The binder covers a mostly helical face of the transcription antiterminator LicT from Dorea, where hydrophobic side chains lie among charged and polar ones.

The target sequence, possibly one domain of the protein: MHIVSAELGNGSNVDVNKITKLINAVLQIVRIHFKIEFNEKSISYERFLTHLKFFATRVFDNTIYQDSMQEIYKVLIEENEYAYSGVRKIVEYIEKQYSYKLTIDERLYLLIHIKRILDEQSE

The starting binder, a nanobody: EVQLVESGGGLVQPGGSLRLSCAASDYTESIIVIGWYRQAPGKGREFVAAIVRGIDSIYADSVKGRFTISRDNSKNTVYLQMNSLRAEDTAVYYCAALVDGIVLRVYWGQGTQVTVSS

This is the structural model for those sequences.
Amino acid sequence: MHIVSAELGNGSNVDVNKITKLINAVLQIVRIHFKIEFNEKSISYERFLTHLKFFATRVFDNTIYQDSMQEIYKVLIEENEYAYSGVRKIVEYIEKQYSYKLTIDERLYLLIHIKRILDEQSE
Amino acid sequence: EVQLVESGGGLVQPGGSLRLSCAASDYTESIIVIGWYRQAPGKGREFVAAIVRGIDSIYADSVKGRFTISRDNSKNTVYLQMNSLRAEDTAVYYCAALVDGIVLRVYWGQGTQVTVSS
Repeated sequence: MHIVSAELGNGSNVDVNKITKLINAVLQIVRIHFKIEFNEKSISYERFLTHLKFFATRVFDNTIYQDSMQEIYKVLIEENEYAYSGVRKIVEYIEKQYSYKLTIDERLYLLIHIKRILDEQSE
Repeated sequence: EVQLVESGGGLVQPGGSLRLSCAASDYTESIIVIGWYRQAPGKGREFVAAIVRGIDSIYADSVKGRFTISRDNSKNTVYLQMNSLRAEDTAVYYCAALVDGIVLRVYWGQGTQVTVSS
């Protein structure tokens, strides 16, 4: 598992270890739940990592954004039940470990990234 | 940065048709959801239809069978064909896109008015 330890935003080093720990936990949940190995050279993996960096920042800053894609999410979870099972495990972990309730849009973004990664596994 | 420009709104009789267009700037490779929302006066914004990359088109129950969303990749344009229009379809229609740039972000157009009236 490749770990990316990097500064976010304006060069702040605050919370890098916490961010890295959260990212690695989420990556482990996906890897173990779906029984896959990531293609760490793929664009989809790099975009997922980048998303997780910004997501982790929000978890530790407690920044809450308004949801805008609820209806898309509702349809997509019904049409992507396998990917959604992984999203549920991530949501449960983050809520328990960090007392952070993911917004609908945050759940949608995880679903989209996971779906893309899973689709690349079967190609 | 993605820019979305809607067109095609107007005044139409009940039972009539309109075709809305949403032109996206040259970033279609980054757009993973593109579609339409609408907002009637005094009401919240309501989902209408969307195209999701790798998945079939999605429609709100209130418009299924009457509205069709389609995409022309050569023009970076998404269309909403609205048939059998009703008074309750009167709203400002907004194009919206979920774009996969450095972060996933939703972009909105300025809206185009659709009025269904006798």

Residues are numbered sequentially along each chain, not by an antibody scheme. Every structure and binding change here is computed, not measured. Each candidate is built on, and compared with, the best design so far, called the template.

## Candidate 1: L104→K

The binder's L104, in CDR3, rests on target Y109 and H113. Would L104→K be a step backward? No, the prediction is more like standing still, and the template stays. The lysine finds no steady partner, and the binder shifts, losing a salt bridge to target R116 but gaining packing on M69 and I112. These changes may cancel out.

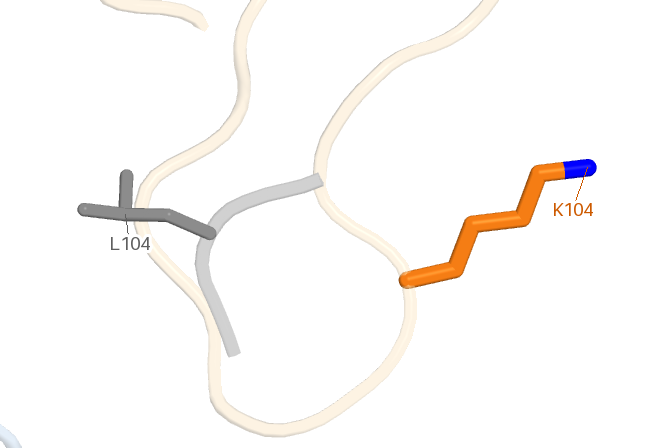
L104→K with the old binder laid onto the new pose, old side chain gray and new orange; target residues, blue in close-ups, are too distant to appear. Here and below, any dashes link polar atoms that lie close in one sampled model; the discussion ignores those that don't recur across predictions.

## Candidate 2: D100→N + I102→L

In CDR3, D100 forms salt bridges with target R47 and R116, and I102 lies against target F54. Would D100→N + I102→L tighten or loosen the modelled grip? Neither, likely, so neither edit is kept. In a shifted pose, N100 hydrogen-bonds to target Y109 and L102 still meets F54. The binder's E29 now pairs with target R47, perhaps compensating for the lost charge.

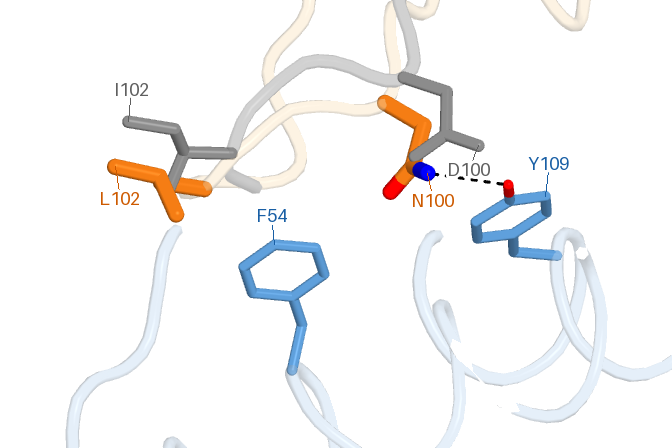
D100→N + I102→L with target F54 and Y109, the old binder laid onto the new pose.

## Candidate 3: D100→G

How does D100→G, which removes that salt-bridging side chain entirely, fare against the template? About equally, by prediction, and it is set aside. The glycine only grazes target Y109, while the binder resettles and gains a backbone hydrogen bond to target R58. The salt bridges appear replaceable.

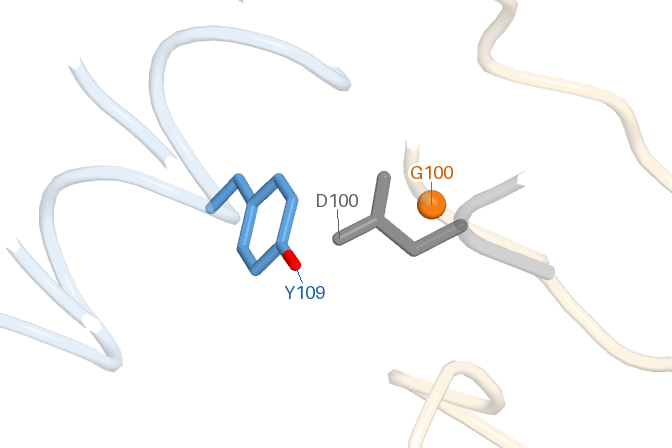
D100→G with target Y109, the old binder laid onto the new pose.

## Candidate 4: I32→L

I32, in CDR1, packs against target I112. How would binding shift with I32→L? It is predicted to strengthen, making this the template. L32 lies on target Y109, and other binder residues gain packing on M69, I112 and K115, though the salt bridge to R116 goes. Moving the side chain's branch outward may let the whole surface seat better.

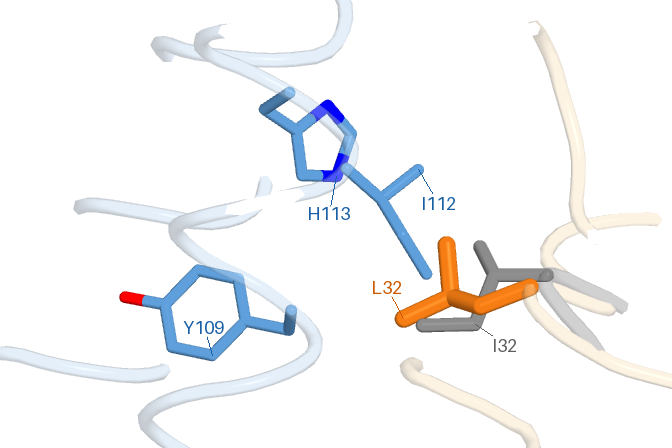
I32→L with target Y109, I112 and H113, the old binder laid onto the new pose.

## Candidate 5: I58→V + L104→Y

I58, in CDR2, covers target I72, V75 and L76, while L104 now sits against target R58, D105 and E106. Does I58→V + L104→Y weaken or strengthen the grip? It weakens the computed grip, and both edits are dropped. The valine keeps the same partners. The tyrosine trades target D105 for Y109, and the salt bridge D100 now makes with target R58 disappears. The ring may crowd the loop, but the pairing leaves the blame uncertain.

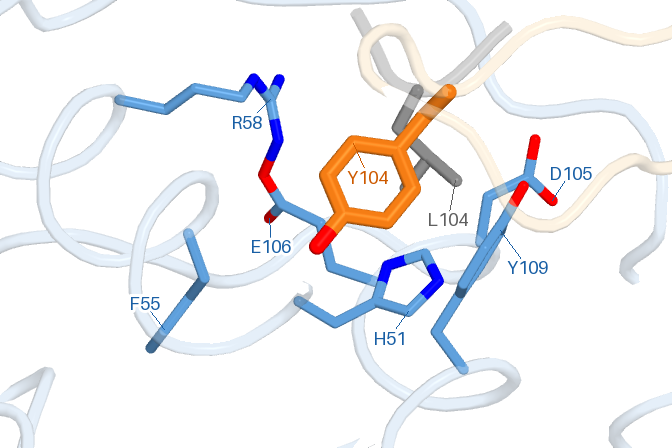
L104→Y among target H51, F55, R58, D105, E106 and Y109.

## Candidate 6: D100→R

The template's D100 hydrogen-bonds to target H51 and pairs with target R58. True or false: the D100→R variant and the template bind about equally? False; its predicted binding is far worse, and it is discarded. R100 hydrogen-bonds to target Y109, but the binder loses contacts with S68 and F54. A long, positive side chain probably fits poorly near the target's arginines.

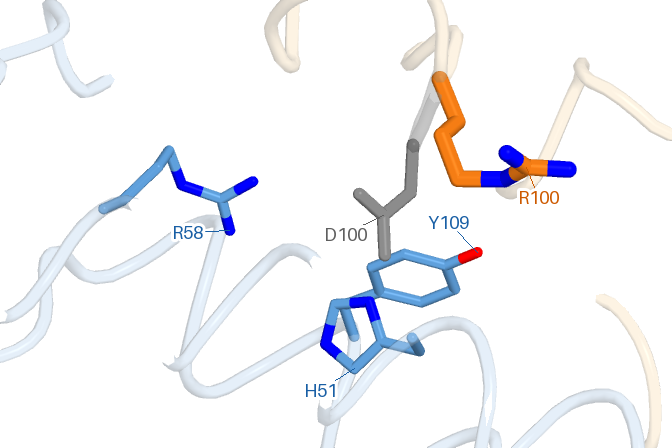
D100→R with target H51, R58 and Y109.

## Candidate 7: G101→F

G101, in CDR3, only brushes target F54 and R58. Would G101→F be a step backward? Yes, predicted binding worsens, so glycine stays. The ring hardly reaches target F54, and the neighboring I102 loses its hold there. The loop may need glycine's backbone freedom.

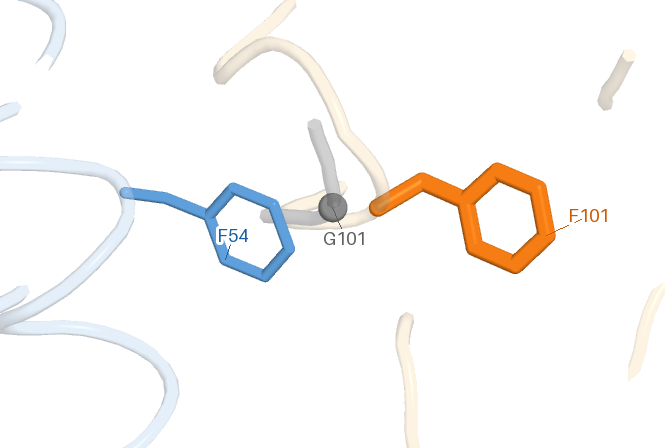
G101→F beside target F54.

## Candidate 8: I55→F

I55, in CDR2, touches target L76 and K115. Would I55→F tighten or loosen the grip? Tighten it, the model predicts, and the edit joins the template. F55 keeps both partners and also reaches target N80, L111 and I112. The broad ring seems to fill a largely hydrophobic hollow that isoleucine only partly occupies.

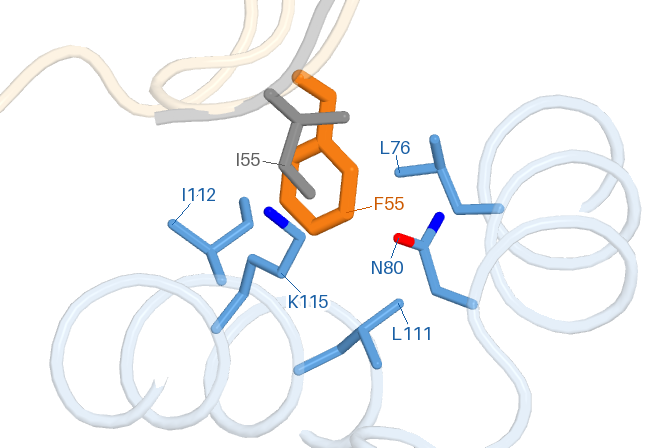
I55→F among target L76, N80, L111, I112 and K115.

## Candidate 9: I102→P

The binder's I102 leans on target F54. How does I102→P fare against the template? It fares better in the prediction and is carried forward. Proline meets the same target residue, so the contacts do not explain the gain. Its ring may steady CDR3.

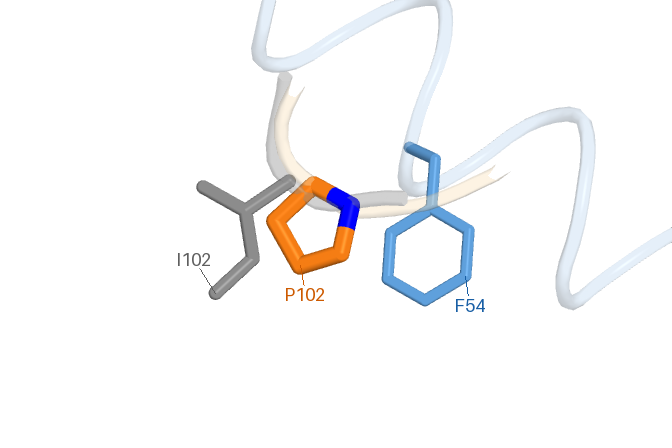
I102→P against target F54.

## Candidate 10: V106→Q

V106, in CDR3, packs against target S68 and M69. How would binding shift with V106→Q? It is expected to weaken, so the template stands. Glutamine hydrogen-bonds to target S68, D105 and the backbone of Q66, but gives up the packing, and the binder's L98 leaves target L108. Bonds that compete with water may not repay the loss of a snug fit.

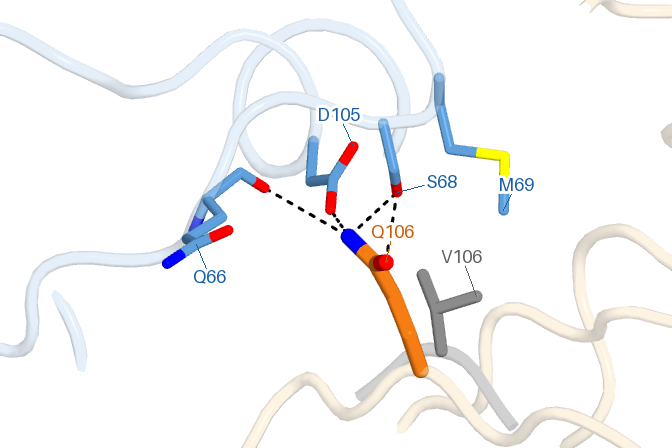
V106→Q with target Q66, S68, M69 and D105.

## Candidate 11: V33→L + F55→V

V33, in CDR1, touches target M69, and the binder's F55 spans the hollow from target L76 to K115. Does V33→L + F55→V weaken or strengthen the grip? It weakens the predicted grip greatly, and neither edit survives. L33 adds target I72, but V55 retains only L76, and CDR3 loses contacts with target H51 and R58. The emptied hollow is the likely cause, though the edits are not tested separately.

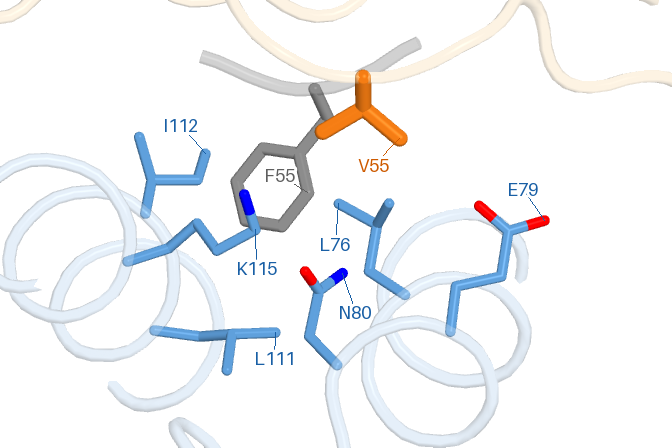
F55→V with target L76, E79, N80, L111, I112 and K115.

## Candidate 12: V103→T

V103, in CDR3, makes glancing contact with target R58 and Y65. True or false: the V103→T variant and the template bind about equally? False; it is predicted to bind worse, and valine remains. Threonine packs on target Y65, so the contacts offer no clear reason. Its hydroxyl may lack a partner.

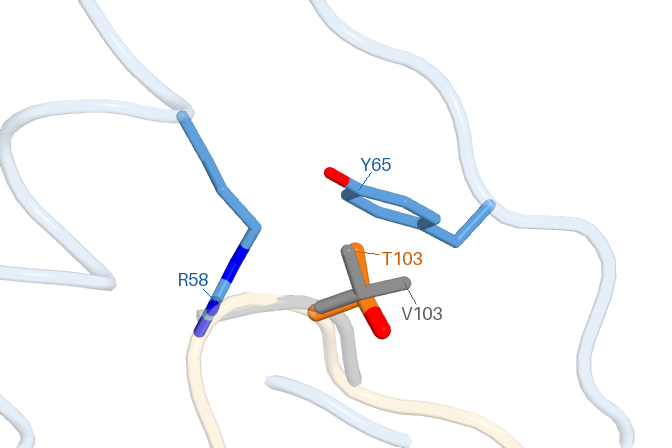
V103→T with target R58 and Y65.

## Candidate 13: V106→T

The binder's V106 still rests on target S68 and M69. Would V106→T be a step backward? No, it is a predicted step forward and enters the template. Threonine keeps both contacts and adds a hydrogen bond to S68. The binder's L98 leaves target L108, as it does with glutamine, so the difference probably lies in adding a bond while keeping valine's shape.

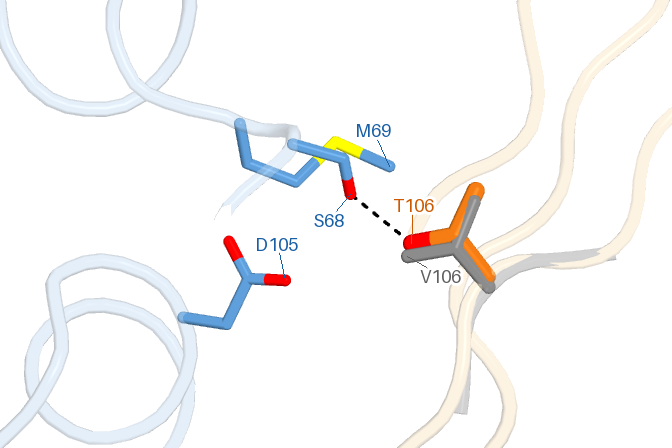
V106→T with target S68, M69 and D105.

## Candidate 14: I58→V + D100→G

The binder's I58 now touches target V75 and L76, and D100 hydrogen-bonds to target H51, Y109 and H113. Would I58→V + D100→G tighten or loosen the grip? The modelled grip tightens, and both edits are adopted. V58 adds target I72, while G100 scarcely meets Y109. Smaller residues may allow closer seating, but neither can take the credit alone. The glycine edit is neutral in the starting binder, so context may matter.

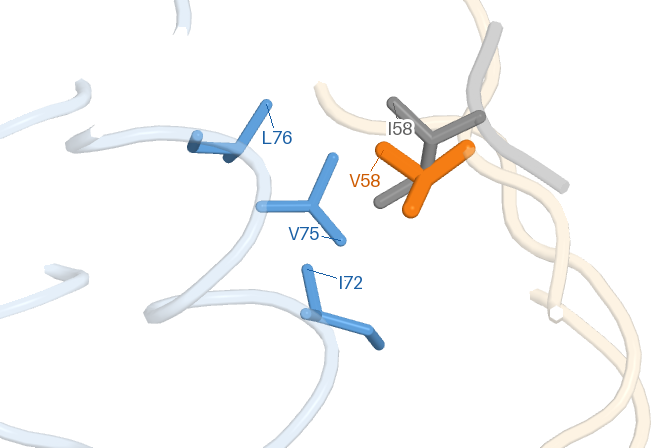
I58→V against target I72, V75 and L76.

## Candidate 15: G54→T

The binder's G54, in CDR2, just skims target K115. How does G54→T fare against the template? About equally in the model, so glycine is retained. Threonine packs on target K115 and R116, and the binder's R53 reaches target I112, but V58 loses target I72. Gains and losses may balance.

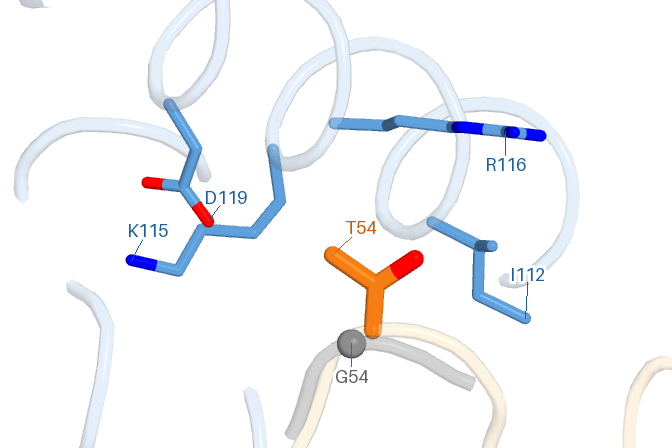
G54→T with target I112, K115, R116 and D119.

## Candidate 16: L104→D

The binder's L104 lies among target R58, D105, E106 and Y109. How would binding shift with L104→D? It is predicted to weaken sharply, and leucine stays. Aspartate forms a salt bridge with R58 and still touches Y109, but the binder loses G101's backbone bond to R58 and T106's packing on target M69. Repulsion from the acidic D105 and E106 plausibly outweighs the bridge.

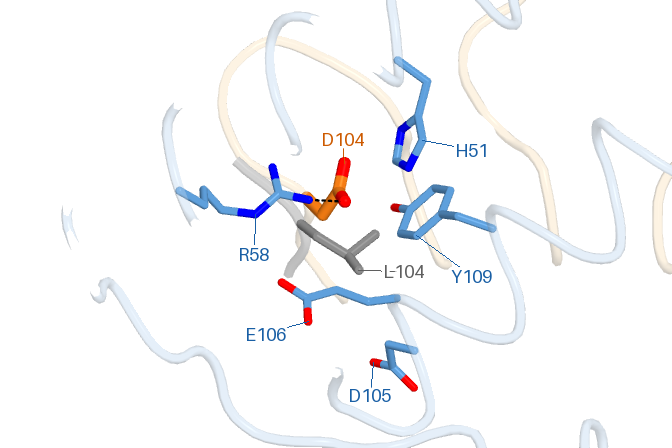
L104→D among target H51, R58, D105, E106 and Y109.

## Candidate 17: L32→W

The binder's L32 sits on target Y109 and I112. Does L32→W weaken or strengthen the grip? It weakens it, by prediction, and is not kept. Tryptophan holds both partners, hydrogen-bonds to Y109 and reaches target H113 and R116. These contacts do not explain the decline; the ring may be too bulky to fit comfortably.

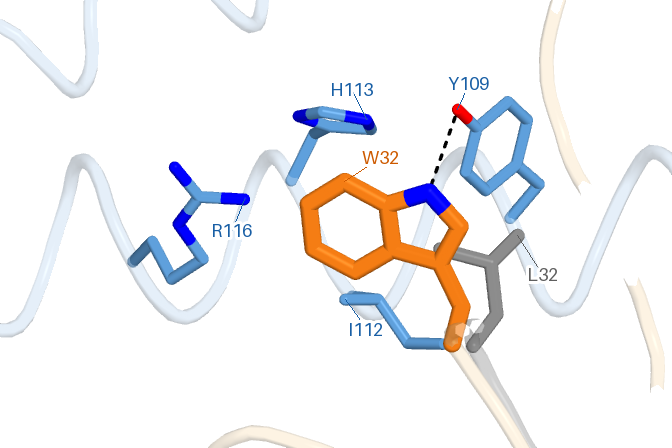
L32→W with target Y109, I112, H113 and R116.

## Candidate 18: P102→L

The binder's P102 rests against target F54. True or false: the P102→L variant and the template bind about equally? True, as computed, so proline stays. Leucine packs on F54 too, suggesting that rigidity is not essential here and cannot fully explain proline's earlier gain.

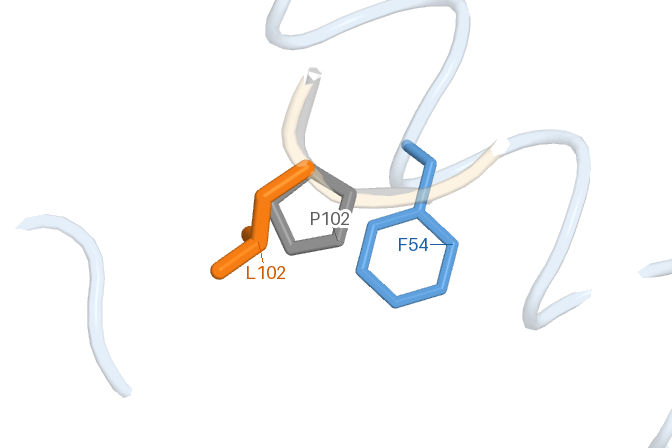
P102→L against target F54.

## What this target wants

The best design is candidate 14, carrying I32→L + I55→F + I58→V + D100→G + I102→P + V106→T. It is predicted to bind far better than the starting nanobody, with a confidently modelled interface.

Its sequence: EVQLVESGGGLVQPGGSLRLSCAASDYTESILVIGWYRQAPGKGREFVAAIVRGFDSVYADSVKGRFTISRDNSKNTVYLQMNSLRAEDTAVYYCAALVGGPVLRTYWGQGTQVTVSS

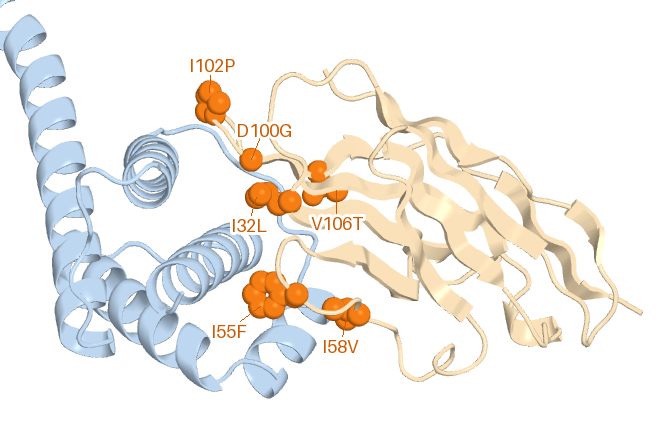
The whole final complex, with the target pale blue, the binder pale orange and side chains that differ from the start as orange spheres.

The predictions favor well-fitted hydrophobic cover of the target's helices. Binder position 55 does best with an aromatic ring among target L76, L111 and I112, and position 32 with leucine on target Y109 and I112. The binder's F47, A50, V52 and V58 cover the strip formed by target I72, V75 and L76, while V33 and L98 meet target M69.

In CDR3, the predictions favor glycine at 101, whose backbone bonds to target R58, proline or leucine at 102 against target F54, valine at 103 and leucine at 104. Position 106 suits a compact threonine that both packs and hydrogen-bonds to target S68, whose backbone also bonds to the binder's Y37. Position 100 needs no side chain.

The predictions argue against arginine at binder position 100, aspartate at 104, large rings at 32 or 101, threonine at 103 and glutamine at 106, and probably against shrinking 55. On this surface, an added hydrogen bond or salt bridge seems unlikely to pay if it costs existing packing.